Designing a minibinder against a DUF2383 domain-containing protein

A surface that mixes oily side chains with charged ones poses a chemical problem: a binder has to cover the nonpolar parts without stripping water from a charge and leaving it unpartnered. The site on this DUF2383 domain-containing protein from Roseivivax is such a surface, built from helices and a loop, with leucines, isoleucines and aromatic rings lying among acids and bases. Every structure and outcome described here is computed, and none is measured.

The target sequence is: MSDPLQSALLAVIELVPAAKSALAEAGAQLDASQRKAAFKFSGKLDDGKVFHDRHLEELERLLKPLQKIIEAGERTEVIVDEGYVDESWIQTILIPEVRELQETCAPLFKLRDALRHVRDLRRVDRIYSQLAH

The starting 92-residue minibinder is: MSEEERIVKIIIRTFKIILFEIKSYVEYKEKSGGPIPEKNLEKISEIADLVKETKEVFVEHFSSDPKLVSYLKKELDEIYDELISILKKYKK

Folding the sequences together gives this model.
């Protein structure tokens, strides 16, 4: 098992401890209110409970429109017209509002990224088990 | 106030600010007498679709909370209707 495929699988398998650490770190960096909100959207993250793929699916379903709203909120993405520019409005109203939405939702996006990483590492672990047999 | 209500209120406020910019742009084009480029009408249509999608997703998620459901429906339907009104006026 020294071919390029085996090397790639071994590299991915080494991510399992990092995924568990990233999930614990994400939980520790959220305050109690943010963790409660994140767990309601995706299910609970608890030492004694198993993360399920459906919790990630539910969280991603909620975050998809939120990400689109954030992307659409930049003026250059909504309206492009050479004769219409209000840099003061963009800088003082639109961009700060989009940033507030981003900051408010950031714990949910961080949780989504951590859960994706755990899912990907679980998939690698299953593949590694298949290769060992 | 719950974090869920806070997130919902910020989402709606962001859409209202986006709607305000769209309405300001439309007013500018009306005063200048120029047509609204099809690219910008398409972007306005995409925002309308996003408002509708956001309503459907969050109404379903909060279906056990009649107060949040009513608030989401009321506010997002108003925003959607304004966007559709603009599109009907300027699309062929």
């Amino acid at each position: 098992m020294s071919d390029p495929l085996q090397s790639a699988l071994l590299a991915v398998i080494e991510l399992v401890p990092a995924a568990k650490s990233a999930l614990a770190e994400a939980g520790a960096q959220l305050d109690a209110s943010q963790r409660k909100a994140a767990f309601k959207f995706s299910g609970k993250l608890d030492d004694g409970k198993v993360f399920h793929d459906r919790h990630l699916e539910e969280l991603e379903r909620l975050l998809k429109p939120l990400q689109k709203i954030i992307e659409a909120g930049e003026r250059t993405e909504v309206i492009v017209d050479e004769g219409y520019v209000d840099e003061s409005w963009i800088q003082t109203i639109l961009i700060p509002e989009v940033r507030e939405l981003q900051e408010t939702c950031a714990p949910l996006f961080k949780l989504r990224d951590a859960l994706r990483h755990v899912r990907d590492l679980r998939r690698v672990d299953r593949i590694y088990s298949q290769l060992a047999h | 106030m719950s974090e869920e209500e806070r997130i919902v209120k910020i989402i709606i406020r962001t859409f209202k600010i986006i709607l305000f910019e769209i309405k300001s742009y439309v007013e500018y084009k009306e005063k200048s007498g120029g047509p609204i480029p099809e690219k910008n009408l398409e972007k306005i249509s995409e925002i309308a679709d996003l408002v509708k999608e956001t309503k459907e997703v969050f109404v379903e998620h909060f279906s056990s909370d009649p107060k949040l459901v009513s608030y989401l429906k009321k506010e997002l339907d108003e925003i959607y209707d304004e966007l559709i009104s603009i599109l009907k006026k300027y699309k062929k």

The binder meets the target with its first two helices. Each mutant carries one or more binder substitutions and is compared with the baseline, the best design up to that point.

The first mutant combines Y25->M, K29->A and K43->A, and it scores far below the starting design. In that design, Y25 lies against target I79, D81 and Y84 and hydrogen-bonds to D81, K29 forms a salt bridge with D81, and K43 only grazes the target. The mutant cannot be placed reliably, so its contacts are unknown. Taking two polar partners from D81 is a plausible cause, though the substitutions are not tested separately.

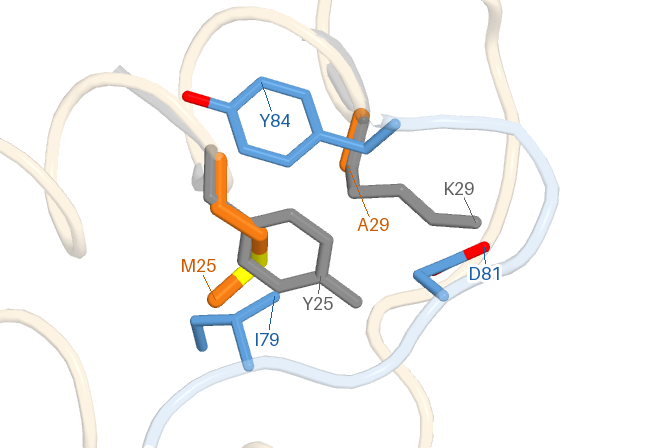
Y25->M and K29->A are laid onto the earlier pose near target I79, D81 and Y84, with old side chains gray, new ones orange and target residues blue. These views use one predicted model apiece and draw its polar contacts as dashes; a bond that most other predictions lack is treated as absent in the text.

E3->F, E4->D, E21->L and N40->K together outperform the baseline in silico by a wide margin. On helix 1, F3 reaches target F41 and L108, while D4 gives up the salt bridge that E4 made with target K40. E21 hardly met the target, but L21 nestles among its T76, V85, W89 and L94. On helix 2, the binder's new K40 keeps contact with target I79 and adds a salt bridge to D81. Replacing acids with oily groups beside nonpolar surface probably helps, although the credit is shared. All four substitutions are carried forward.

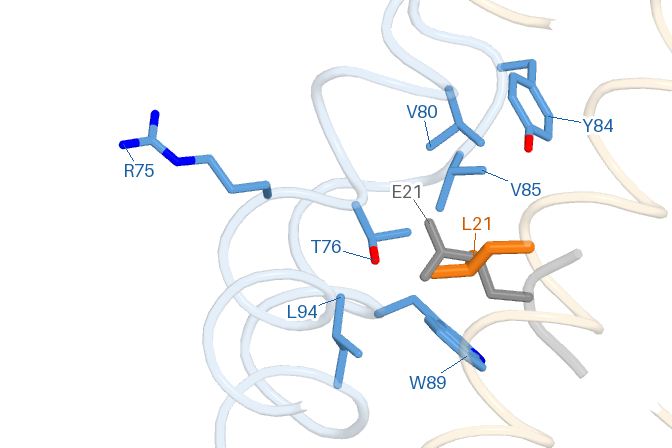
E21->L is shown with target T76, V80, Y84, V85, W89 and L94.

With Y28->K alone, the mutant scores above the baseline and replaces it. The tyrosine on helix 1 simply rested against target Y84. Lysine keeps that contact and adds a hydrogen bond to the Y84 backbone, suggesting that a long chain with a polar tip suits this loop. Binder T14 also gains contacts with target E97, so the benefit may not be purely local.

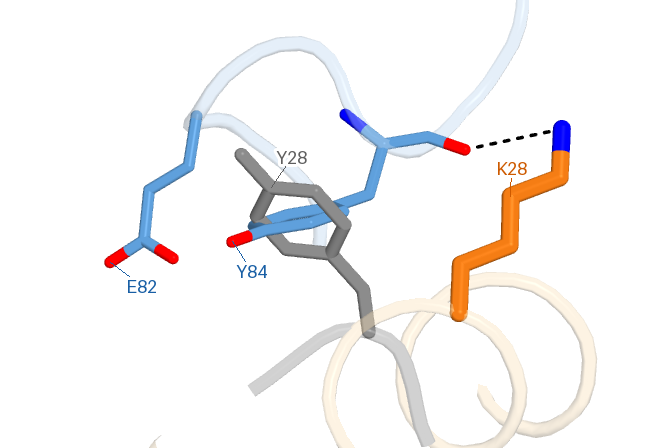
Y28->K is shown with target E82 and Y84.

R13->Q, T14->K and Y25->E, all on helix 1, leave the next mutant far below the baseline. R13 had salt bridges to target E97 and E100, T14 touched I69 and hydrogen-bonded to E97, and Y25 covered V80 and Y84. No dependable model of the complex emerges. Glutamine cannot replace arginine's charge, and the other two substitutions put charges beside nonpolar surface, so any of them could be responsible.

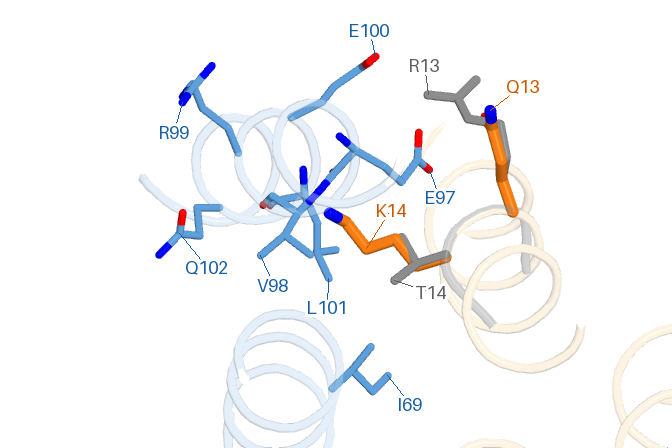
T14->K and R13->Q are laid onto the earlier pose near target I69, E97, E100 and L101.

K28->V underperforms the baseline badly in silico. Valine still touches target Y84, but its side chain cannot make the lysine's backbone hydrogen bond, and binder T14 loses its hold on target E97. Tyrosine and lysine both offer reach and a polar end, which may be why each fares better here than a short, branched residue.

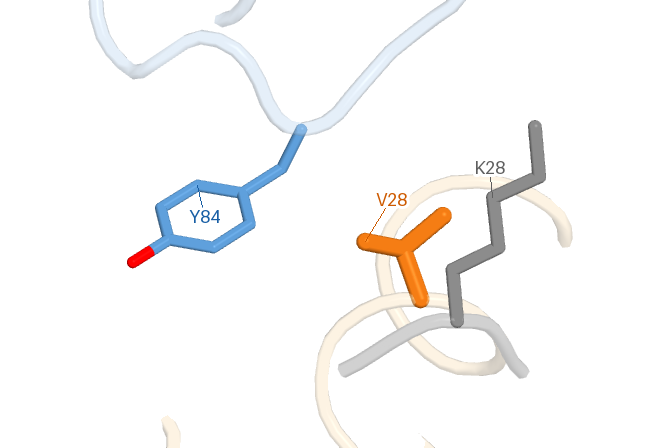
K28->V is shown with target Y84.

A mutant carrying D4->V, R13->W, L21->I and I44->S scores far below the baseline. D4 and I44 were marginal to the interface, whereas R13 paired with target E97 and E100, and L21 sat against T76 and L94. The prediction settles on no clear arrangement. The lost positive charge and the altered branching at position 21 are both suspects.

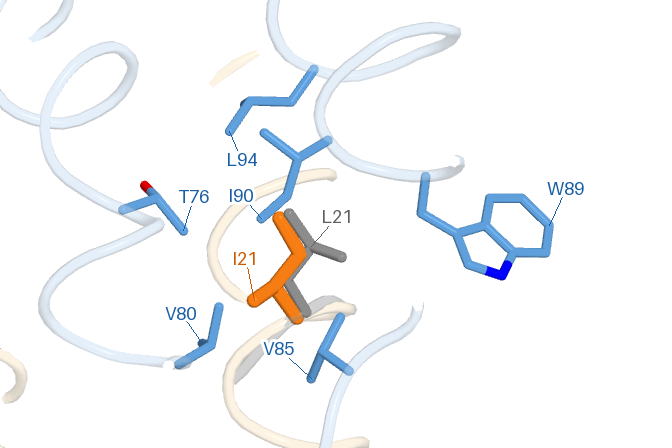
L21->I is laid onto the earlier pose near target T76, V80, V85, W89, I90 and L94.

The single substitution F3->K underperforms heavily in silico. In the baseline, F3 lies at the start of helix 1 against target Q34 and L108, and with lysine the binder's position becomes uncertain. A flexible, charged chain is presumably a poor replacement for a ring next to leucine.

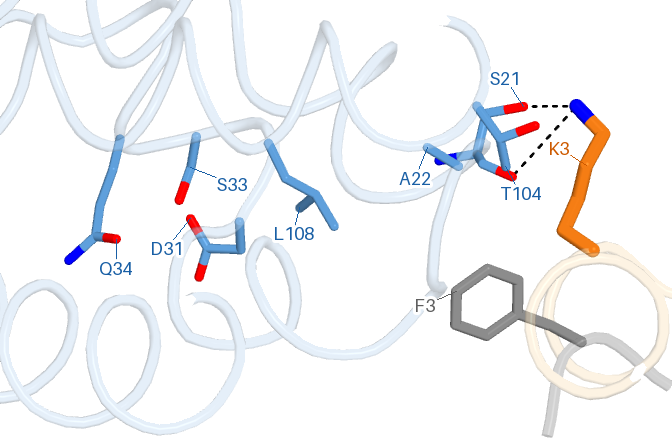
F3->K is shown with target residues including Q34, T104 and L108.

E60->K, on helix 2, also scores far below the baseline. The glutamate formed a salt bridge with target R61, while the lysine finds no lasting partner, and several helix 1 contacts disappear too. The likely explanation is that reversing the charge turns an attraction to R61 into a repulsion.

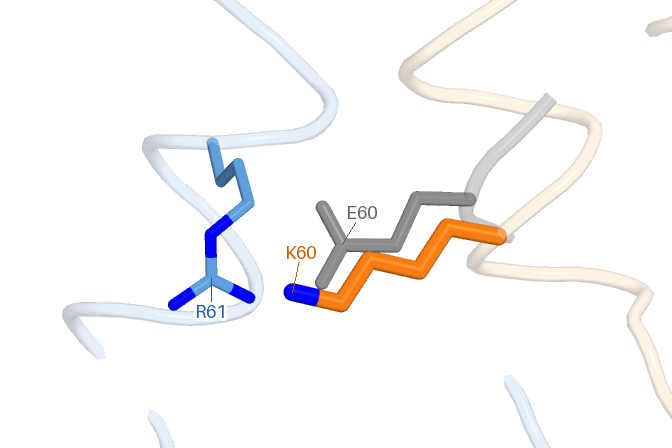
E60->K is shown with target R61.

Combining F3->Y, L50->D, V57->A and S64->I gives a mutant that falls far below the baseline. F3 touched target Q34 and L108, L50 covered P65, K68 and I69, V57 covered R61, L62 and P65, and the loop residue S64 stayed off the target. The new complex is too uncertain to read. Charging position 50 and shrinking position 57 could spoil the nonpolar face of helix 2, and the tyrosine cannot be judged on its own.

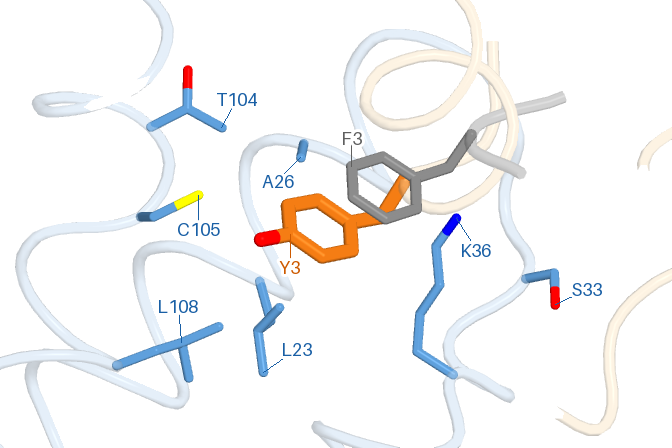
F3->Y is shown with target residues including T104, C105 and L108.

S24->I, V57->E and F58->V together underperform in silico by a large margin. S24 only brushed target V85, but V57 and F58 jointly covered L62, along with R61, P65 and L66. Again there is no trustworthy placement. Adding a charge and removing a ring may leave those target leucines poorly covered.

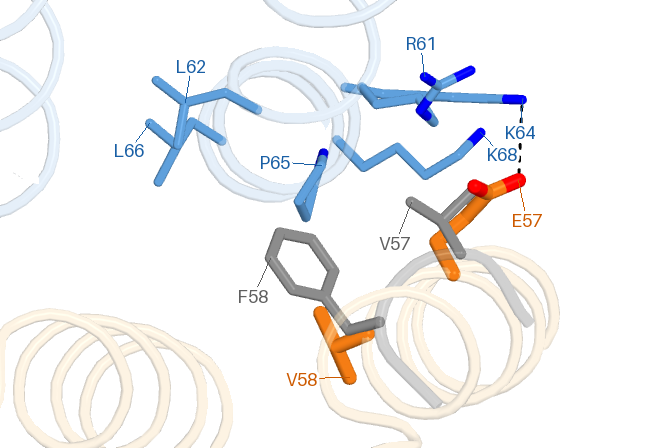
V57->E and F58->V are shown with target R61, L62, P65 and L66.

E53->W scores about level with the baseline and is not kept. On helix 2, the glutamate's salt bridge with target K68 gives way to contact between tryptophan and target K64 and P65. The added packing may compensate for the lost charge pair, or neither may matter much.

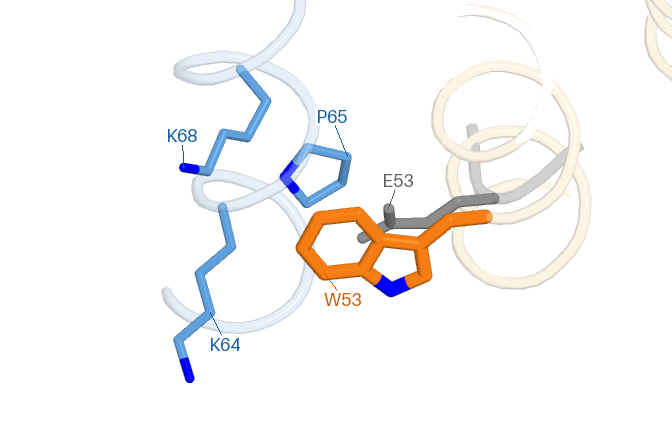
E53->W is shown with target K64, P65 and K68.

The mutant with T14->V, I17->K and K43->A outperforms the baseline in silico. V14 gives up threonine's hydrogen bonds to target E97, but keeps I69 and adds V98 and L101. K17 loses isoleucine's contact with target L94, lays its chain along W89 and I93, and forms a salt bridge with E97. A43 retains only target V78, and elsewhere K28 loses its backbone hydrogen bond. One reading is that lysine takes over the job of partnering E97, freeing position 14 to be nonpolar, but no mutant separates these effects. All three substitutions enter the baseline.

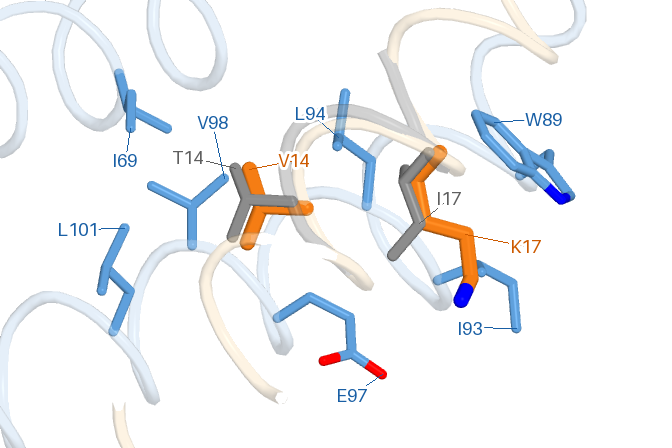
T14->V and I17->K are shown with target I69, W89, I93, E97, V98 and L101.

L50->F scores below this new baseline. Leucine on helix 2 spans target P65, K68 and I69, whereas phenylalanine touches only K68. The larger, rigid ring apparently fits this spot less well, even though it is just as nonpolar.

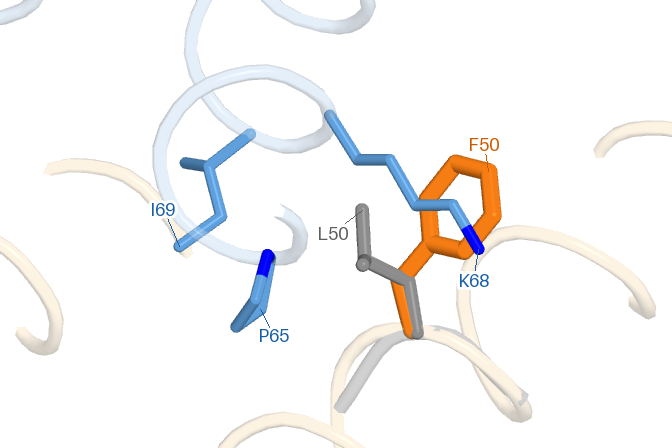
L50->F is shown with target P65, K68 and I69.

I10->L makes little difference in silico, and I10 stays. Both side chains extend from helix 1 to target E100, L101 and T104, so this position seems to tolerate either branching pattern.

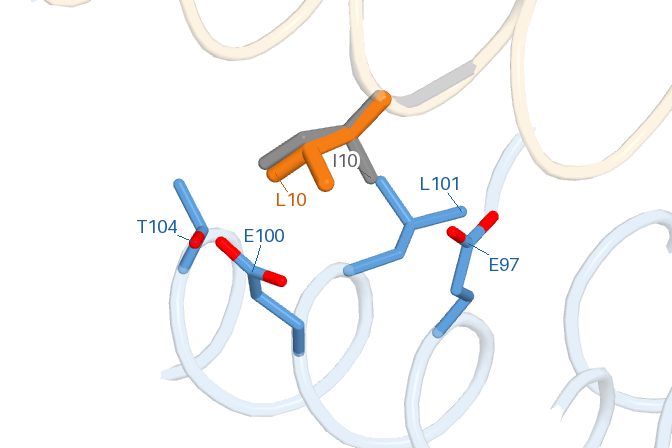
I10->L is shown with target E97, E100, L101 and T104.

With R6->E, E60->D and E82->G, the mutant scores on a par with the baseline and is set aside. R6 only skimmed target T104, and E6 sits near another acid, target E100, with no evident net cost. Position 82, on helix 3, is away from the interface before and after. D60 preserves the salt bridge to target R61, which suggests that charge matters more than length there.

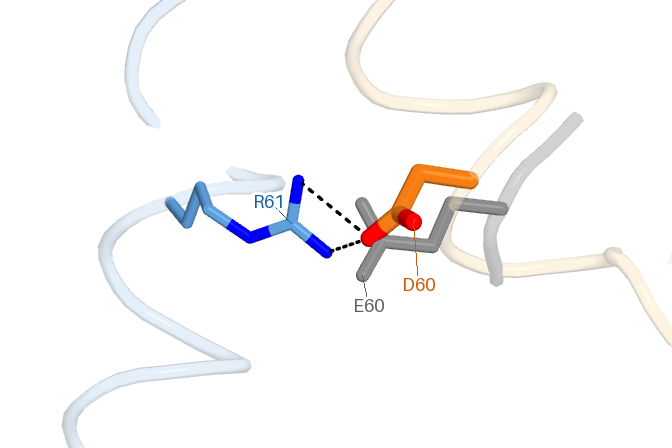
E60->D is shown with target R61.

D4->E, F15->L and I44->E leave the outcome essentially unchanged, so the baseline stands. Position 4 goes from no regular contact to a slight one with target A37. L15 touches target I69 as F15 did, and E44 rests against I79, which I44 only grazed. The main contacts appear to be preserved.

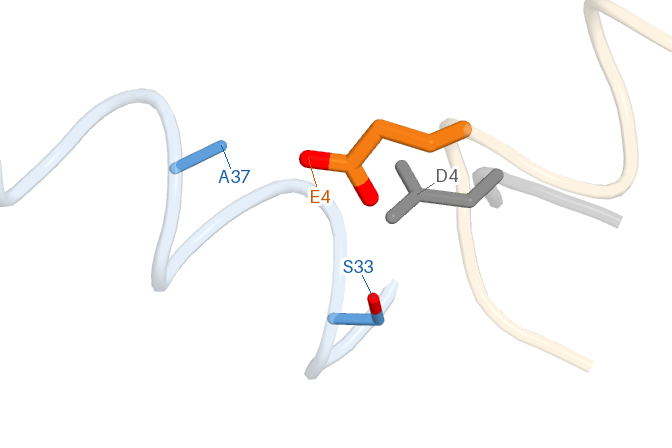
D4->E is shown with target S33 and A37.

K40->F, V57->D and E60->D, all on helix 2, score far below the baseline. Binder K40 had a salt bridge to target D81 and a hydrogen bond to the E77 backbone, while F40 touches only Y84. D57 abandons target R61, L62 and P65 to pair with K68, and D60 loses R61. The binder moves on the target, pulling I10 and I11 off some of their partners. Since D60 was tolerated in other company, the other two substitutions are the likelier causes.

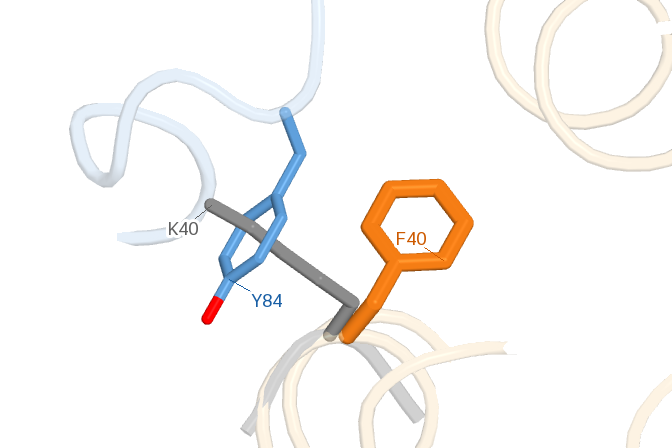
K40->F is shown with target Y84, with the old binder laid onto the new pose.

R13->F underperforms the baseline in silico. The ring still lies against target E97, but arginine's salt bridges to E97 and E100 vanish, as does the one from binder K17 to E97. This isolated substitution supports the inference that these acids need a positive partner.

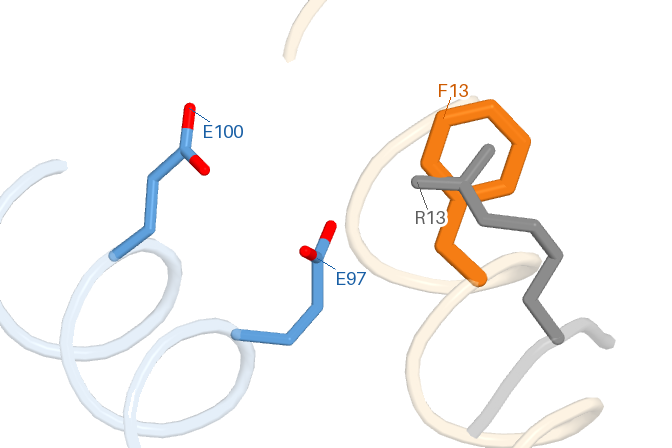
R13->F is shown with target E97 and E100.

The best design overall is therefore the baseline formed by T14->V, I17->K and K43->A, which also retains E3->F, E4->D, E21->L, N40->K and Y28->K. It scores far above the start, and its interface is predicted with confidence.

Its sequence is: MSFDERIVKIIIRVFKKILFLIKSYVEKKEKSGGPIPEKKLEAISEIADLVKETKEVFVEHFSSDPKLVSYLKKELDEIYDELISILKKYKK

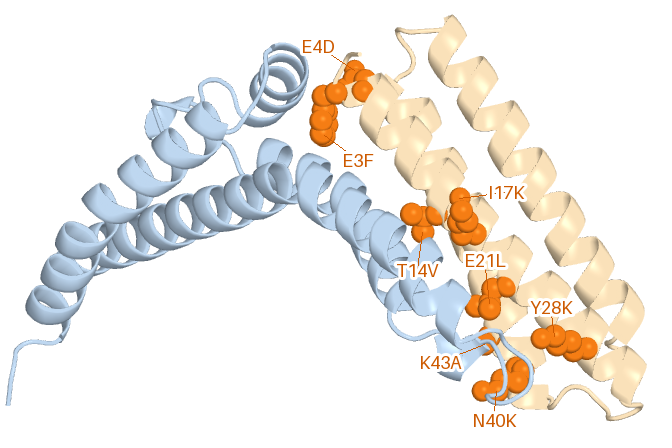
The final complex is shown with the target in pale blue, the binder in pale orange and side chains that differ from the start as orange spheres.

For this target, the predictions favor a nonpolar core bordered by matched charges. On binder helix 1, that means phenylalanine at 3 by target L108, isoleucine or leucine at 10, valine at 14 by I69, V98 and L101, and leucine at 21 by V85 and W89. On helix 2, it means L50, V57 and F58 over the target's stretch from L62 to I69. The favored charges are binder R13 and K17 at the target's E97 and E100 patch, binder K29 and K40 alongside Y25 at target D81, and an acid at 60 facing target R61. Position 28 does best with a long lysine beside target Y84. Some of these preferences rest only on grouped substitutions, and positions 4, 6, 15, 44 and 53 appear more forgiving.

The single substitutions argue against lysine at 3 or 60, valine at 28, and phenylalanine at 13 or 50. Less directly, the predictions also disfavor putting acids on the nonpolar face of helix 2 or removing the binder's partners for target D81.